Side-chain requirements of a minibinder modelled against SsgA

The starting design is an 83-residue minibinder that, in the model, lays its fourth strand alongside a strand of the target, the sporulation protein SsgA. All structures and outcomes described here are computed predictions, and none has been checked by experiment.

Target sequence: MEATIEEEIDLRLVLSPDNGITVPARLRYRTDDPYAVHVSFHIHSDTPVHWTFARELLIEGVFRPCGQGDVRVWPTRHAAQPVVCLALSSPDGDALLETPTVTVSSWLERTLRAVPPGGEAGLLGIEEGLEALLSPES

Starting design: MRFFRPDSELLVRAEVRWRDLRGRVYRGELVIFRRPGARRLLAEIVDPDGRVFNFLPFPDGVDAEEALAYLRDQYGIEVVRRR

Structure prediction before any mutation:
């Protein structure tokens, strides 16, 4: 059964240590693409910015700085409130975004209830395919 | 984005490492600094690929050693070597 788990949230686009603006965003997770999360938002035009990256990166980034390439996720605090930071780097520009930890964790928990950690491979058949490849067929 | 600038007051420069929950090791250079005219400290880590992790201002009155302890205790960021 395919499902989409989606939530509209506010991100804070950080402009300086003391300045930022609110940017409406959409978080999306699809069980037919179970390793990935999707984030979309508008910065300065009607054309949305779309990002896709590993769900694992977001899970880990709640606890410790992590990231590969042009997507990094890490925890910090803003005015004593726990927040998760997301850095997105592209040829068109870079964005440093933050959102309260409780906000992203609530949505992420919904995705984890739909597809628990380690259950992603079963949805894609990756584990079964690897076993067939590595096992002698009798 | 780097908030650290040449005119910032540098308080700590250190090689750091940390691990995620799967045991993957990350490394970088940590700076703890104060921008001109600011009271609160900032921290940044730059990884080997030149990517930045910014830690937003620590509360008023937090000094560099307290900031290091916070990063270690809350995020598992360990100092390998201070410079």
């Amino acid at each position: 059964m395919e499902a989409t788990i989606e939530e509209e949230i506010d991100l804070r686009l950080v402009l300086s240590p003391d300045n930022g603006i609110t940017v409406p965003a959409r978080l999306r997770y699809r069980t037919d693409d179970p390793y990935a999360v999707h984030v979309s938002f508008h910065i300065h035009s009607d054309t949305p910015v779309h990002w896709t990256f590993a769900r694992e990166l977001l899970i880990e980034g709640v606890f410790r700085p992590c990231g590969q390439g042009d997507v990094r996720v890490w925890p910090t605090r803003h005015a004593a409130q726990p927040v998760v930071c997301l850095a997105l780097s592209s040829p068109d520009g870079d964005a440093l975004l933050e959102t309260p930890t409780v906000t992203v964790s609530s949505w992420l928990e919904r995705t984890l209830r739909a597809v628990p950690p380690g259950g992603e491979a079963g949805l894609l058949g990756i584990e079964e395919g690897l076993e067939a490849l590595l096992s002698p067929e009798s | 984005m780097r908030f650290f600038r040449p005119d910032s007051e540098l308080l700590v420069r250190a090689e750091v490492r940390w691990r995620d929950l799967r045991g993957r090791v990350y490394r970088g250079e940590l700076v703890i600094f104060r921008r001109p005219g600011a009271r609160r400290l900032l921290a940044e880590i730059v990884d080997p690929d030149g990517r930045v992790f910014n830690f937003l201002p620590f509360p008023d009155g937090v000094d560099a050693e307290e900031a290091l302890a916070y990063l270690r205790d809350q995020y598992g960021i360990e100092v390998v070597r201070r410079r």

Backbone hydrogen bonds join the binder's Val52, Asn54 and Leu56 to the target's Arg72, Trp74 and Thr76. Several binder side chains, most of them aromatic, gather around target Pro65, while binder Phe3, Arg35 and Leu42 meet target Pro17. The loop after the binder's first strand reaches a target helix bearing Glu56 and Glu60. This design is the initial running best.

The first trial makes the change L21N, and the modelled interaction becomes much weaker. Binder Leu21, in a loop, rests against target Glu60 and Phe63 and forms a backbone hydrogen bond with Glu60. With asparagine, the binder cannot be placed reliably. The two side chains are similar in size, so this spot probably prefers a nonpolar one.

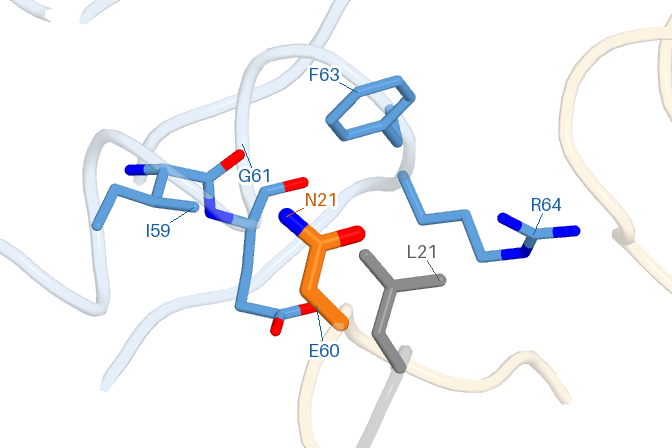
L21N is shown with the old side chain in gray, the new one in orange, and target residues including Glu60, Phe63 and Arg64 in blue. Each close-up shows one of several predicted models, with close polar atoms joined by dashes; the discussion ignores those that don't recur across predictions.

R51L leaves the modelled interaction essentially unchanged. From the loop before the fourth strand, binder Arg51 hydrogen bonds to target Ser89 and the Gly69 backbone, but also lies against the similarly charged Arg72. Leucine keeps only the packing against Arg72. Relief of repulsion may offset the lost hydrogen bonds, and the running best retains arginine.

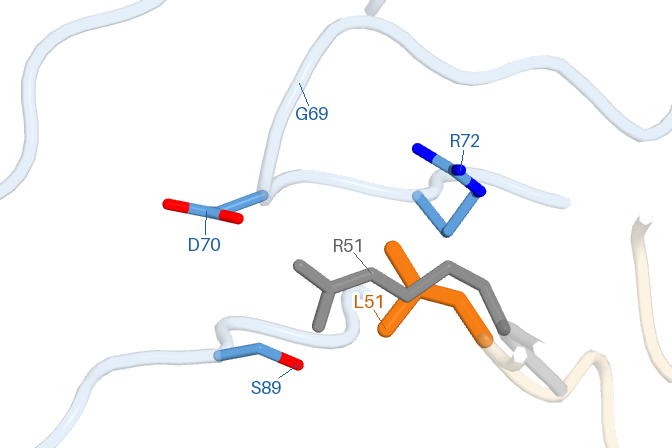
R51L is shown beside target Gly69, Asp70, Arg72 and Ser89.

The change I77L is computed to be unfavorable. The binder's loop residue Ile77 touches target Pro65, whereas leucine finds no lasting contact. The binder shifts, losing the backbone hydrogen bond from its Leu21 to target Glu60 and the hold of its Leu56 on target Thr76. Moving a single methyl branch appears enough to disturb the wider fit.

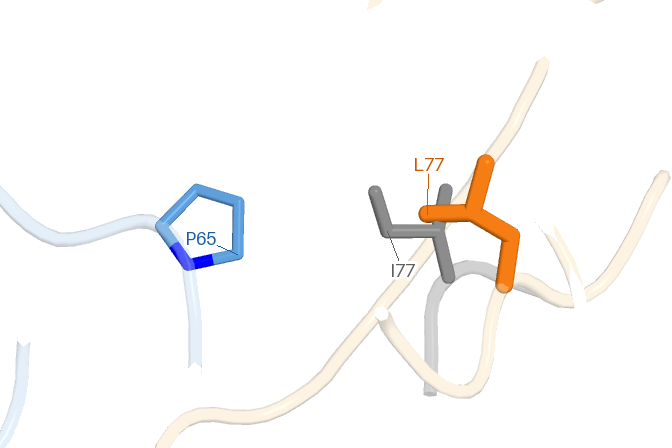
I77L is shown with target Pro65.

With Y70F, the modelled interaction weakens sharply. Tyr70, on the binder's helix, hydrogen bonds to target Arg77, and the variant has no dependable placement. Phenylalanine keeps the ring and lacks only the hydroxyl, which suggests that this polar group matters.

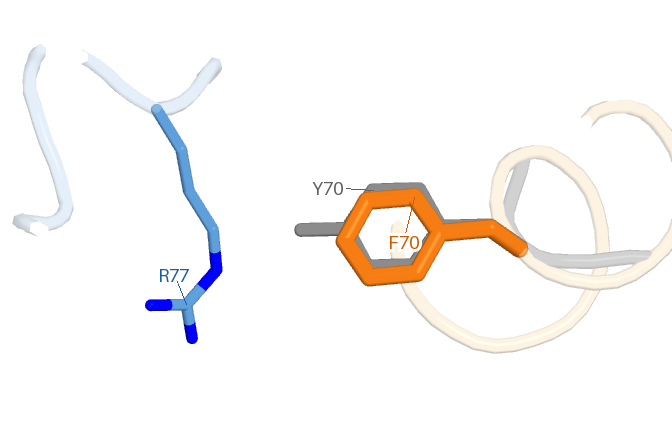
Y70F appears alongside target Arg77.

F3V is computed to be strongly unfavorable. Phe3, in the binder's N-terminal loop, lies across target Ser16 and Pro17. Valine yields no convincing complex, probably because its short, branched side chain cannot cover the same surface.

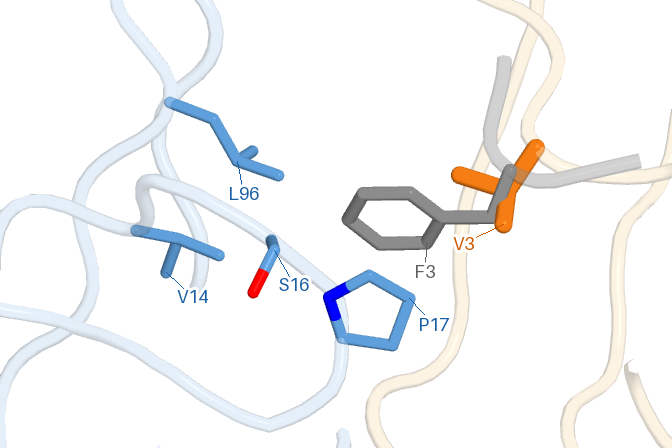
F3V is shown among target Val14, Ser16, Pro17 and Leu96.

N54F makes the modelled interaction far weaker. Binder Asn54 pairs with target Trp74 through a backbone hydrogen bond, and after the change the binder's position is uncertain. Such a bond does not require a particular side chain, so the bulk of the ring or the loss of polarity is the likelier cause.

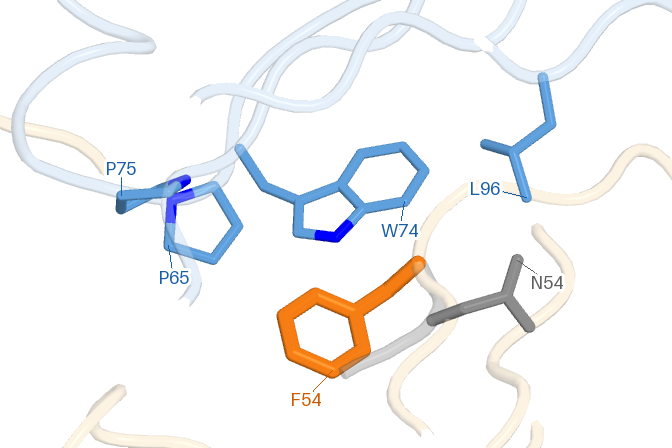
N54F is drawn with target Pro65, Trp74, Pro75 and Leu96.

The next trial, W18R, is computed to be highly unfavorable. Trp18, on the binder's first strand, both covers target Pro65 and hydrogen bonds to its backbone. Arginine gives no reliable arrangement. It can donate hydrogen bonds, but presumably cannot replace a broad aromatic face against the proline ring.

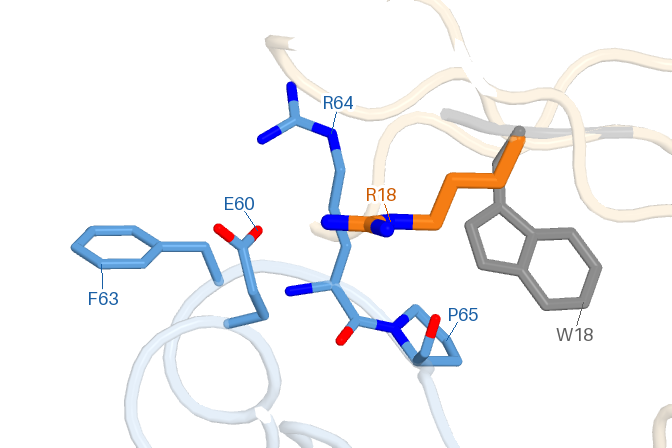
W18R is shown near target Glu60, Phe63, Arg64 and Pro65.

With P57R, the modelled interaction gets stronger. Pro57, on the binder's fourth strand, only grazes target Pro17. Arginine hydrogen bonds to that residue's backbone and forms a salt bridge with target Glu98, which seems to outweigh the nearby positive charge of target Arg12. Binder Phe3 also spreads onto target Val14 and Leu15, although some contacts disappear, including the backbone bond between binder Asn54 and target Trp74. This variant becomes the running best.

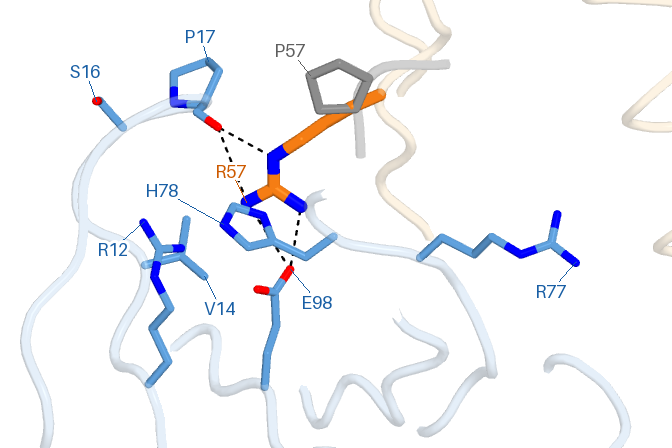
P57R is shown with target residues including Arg12, Pro17, His78 and Glu98.

On this background, F3E greatly weakens the modelled interaction. Binder Phe3 now contacts target Val14, Leu15, Ser16, Pro17 and Leu96, a largely nonpolar patch. Glutamate leaves the binder without a well-defined position, consistent with the cost of burying a charge there.

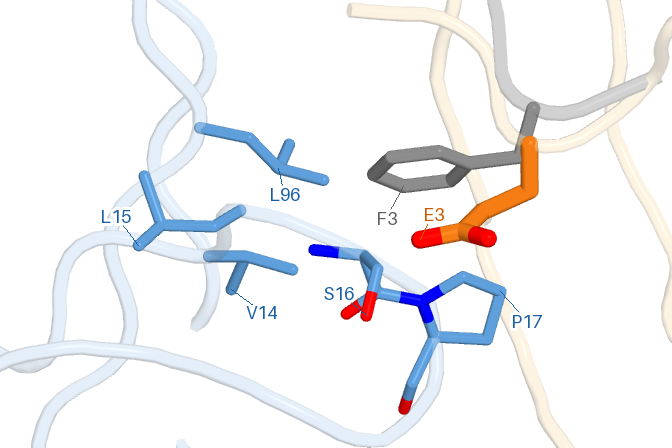
F3E appears with target Val14, Leu15, Ser16, Pro17 and Leu96.

F55A is computed to be very unfavorable. In the running best, Phe55 of the binder's fourth strand presses against target Pro17 and Leu96 and makes a backbone hydrogen bond with Trp74. No trustworthy complex emerges with alanine, suggesting that the ring's packing helps hold the strands together.

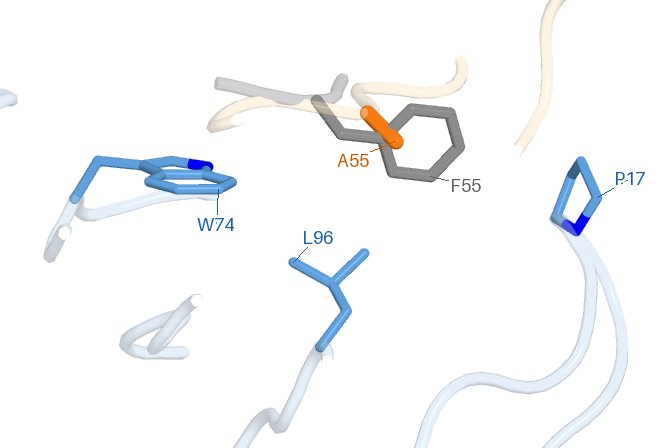
F55A is shown with target Pro17, Trp74 and Leu96.

After R57M, the modelled interaction is much weaker. Methionine merely brushes target Pro17 and Arg77, giving up the salt bridge to Glu98 and the hydrogen bond to the Pro17 backbone. Binder Phe53 and Asn54 recover earlier contacts with target Trp74, and the charge opposing target Arg12 is gone, but neither compensates. Arginine's value therefore seems to lie in its charged tip more than its length.

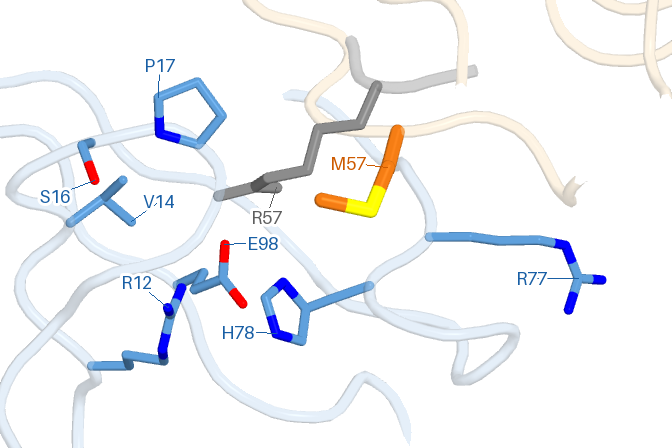
R57M is drawn with target residues including Arg12, Pro17, Arg77 and Glu98.

Y26F and L42R, made together, are computed to be strongly unfavorable. Tyr26, on the binder's second strand, lies against target Cys66 and Gly67 and hydrogen bonds to the Gly67 backbone, while Leu42, on its third strand, touches target Pro17. The double variant cannot be positioned with confidence. The missing hydroxyl, the new charge beside the proline, or both could be responsible.

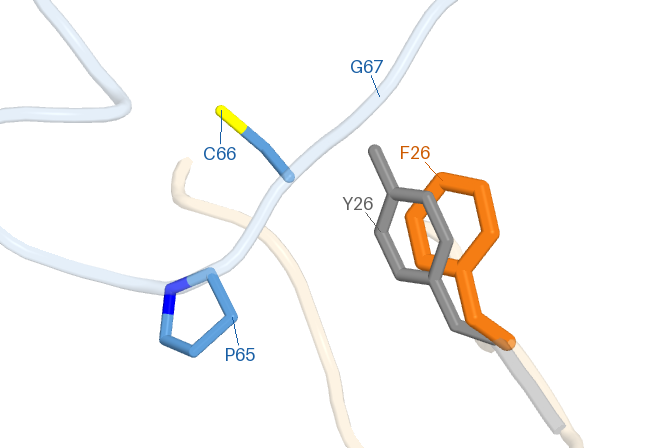
Y26F is shown beside target Pro65, Cys66 and Gly67.

F3L weakens the modelled interaction by a wide margin. Of the patch that phenylalanine covers, leucine reaches only target Pro17, and binder Tyr26 also loses its contacts with target Gly67. Taken with the valine and glutamate results, this suggests that the position needs the breadth of a ring as well as nonpolar character.

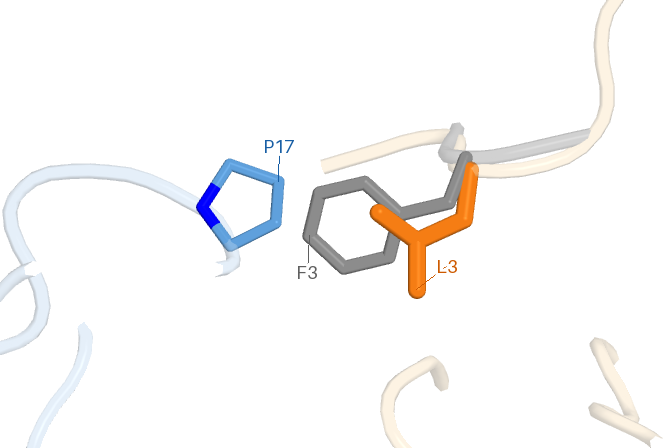
F3L is shown with target Pro17.

The paired changes N54Q and L56H are computed to be favorable. On the binder's fourth strand, Gln54 gives up asparagine's hydrogen bond to target Trp74 but still rests against it and now reaches Pro65. Binder His56 hydrogen bonds to target Thr76, which leucine scarcely contacts in the running best. Binder Tyr75 meanwhile loses hydrogen bonds to target Arg64 and Pro75. The gain cannot be assigned to either change alone, and both are carried forward.

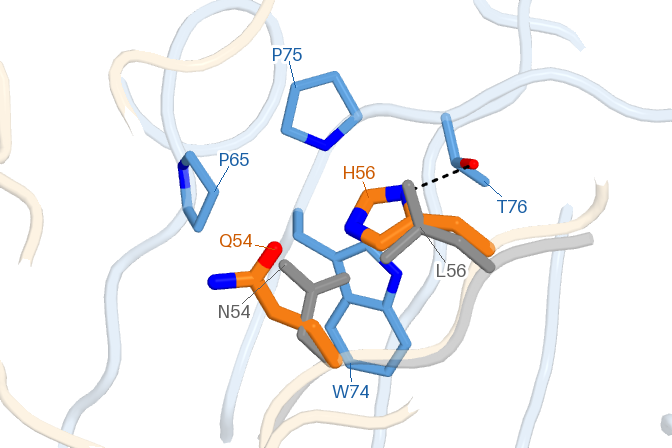
N54Q and L56H are shown with target Pro65, Trp74, Pro75 and Thr76.

Combining D20F with R51W makes the modelled interaction far weaker. Asp20, on the binder's first strand, sits near target Glu60, and binder Arg51 near target Arg72, so both changes remove a pairing of like charges. However, Arg51 also bonds to the target's Gly69 backbone and by now forms a salt bridge with Asp70. The variant finds no settled position. Lost polar contacts or added bulk may explain this, but the changes cannot be separated.

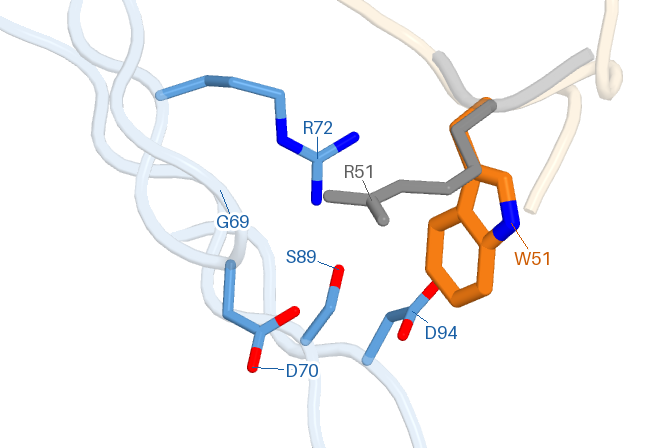
R51W appears among target Gly69, Asp70, Arg72, Ser89 and Asp94.

Y26G is computed to be highly unfavorable. Glycine keeps neither tyrosine's packing against target Cys66 nor its hydrogen bond to the Gly67 backbone, and binder Trp18 loses its grip on target Pro65. The tyrosine may thus support neighboring contacts, and glycine may also loosen the binder's strand.

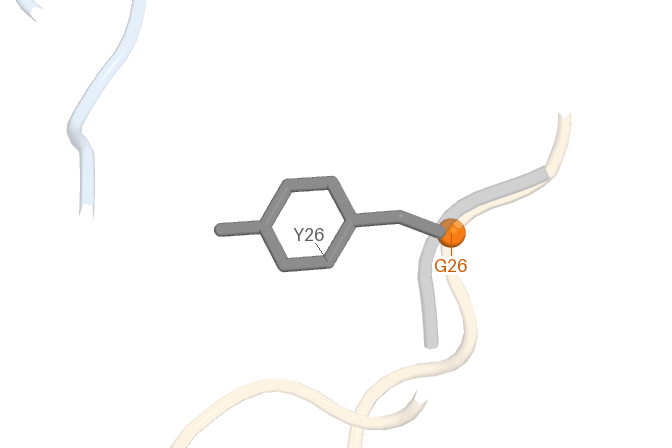
Y26G is shown with no target residue near enough to be drawn.

With R57L, the modelled interaction gets much weaker. Binder Arg57 at this stage leans on target His78 as well as bonding to Glu98 and the Pro17 backbone. Leucine can form neither polar link, and the complex is no longer predicted with confidence. As with proline and methionine, a nonpolar side chain seems poorly suited here.

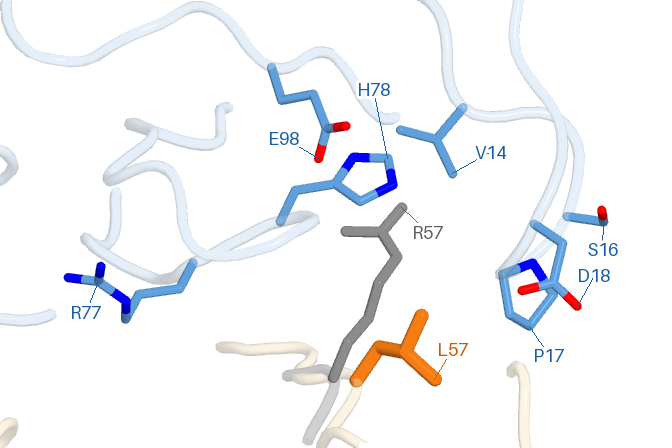
R57L is drawn with target residues including Pro17, His78 and Glu98.

S8D strengthens the modelled interaction and is kept. Neither serine nor aspartate at this binder loop position makes a persistent contact with the target. Elsewhere, binder Arg24 gains a hydrogen bond to the backbone of target Gly67, and binder Phe3 loses touch with target Leu15. The contacts do not clearly explain the gain.

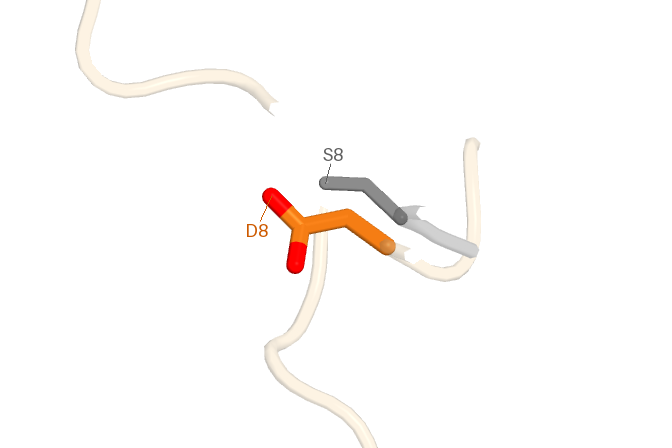
S8D is shown with no target residue close enough to appear.

The best design overall carries S8D, N54Q, L56H and P57R. Its interface is predicted with confidence, and its modelled interaction is far stronger than that of the starting design.

Final design: MRFFRPDDELLVRAEVRWRDLRGRVYRGELVIFRRPGARRLLAEIVDPDGRVFQFHRFPDGVDAEEALAYLRDQYGIEVVRRR

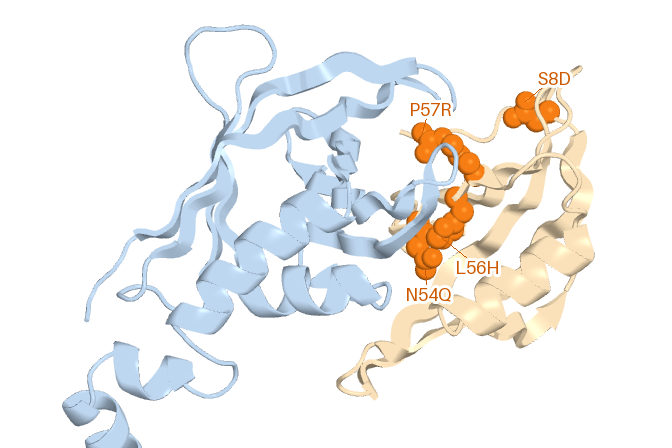
The final complex is shown with the target in pale blue, the binder in pale orange, and the side chains that differ from the start as orange spheres.

Against SsgA, the predictions favor a binder that pairs a strand with the target stretch from Arg72 to Thr76 and covers the nearby prolines with broad side chains. Binder Phe3 and Phe55 serve the patch around target Pro17 and Leu96, binder Trp18 suits target Pro65, and binder Leu21 supplies a nonpolar contact with the target helix. Among polar contacts, they favor arginine at binder position 57, reaching target Glu98 and the Pro17 backbone, and tyrosine at position 26, reaching target Gly67. Binder Gln54 and His56 are favored as a pair, and Asp8 for no evident reason. Binder Tyr70 and Ile77 are preferred to close analogues, although neither makes a steady contact in the final model. The predictions argue against shrinking the aromatic anchors, putting charged or polar groups in place of nonpolar packing, introducing phenylalanine at binder position 54, or exchanging Arg57 for a nonpolar residue.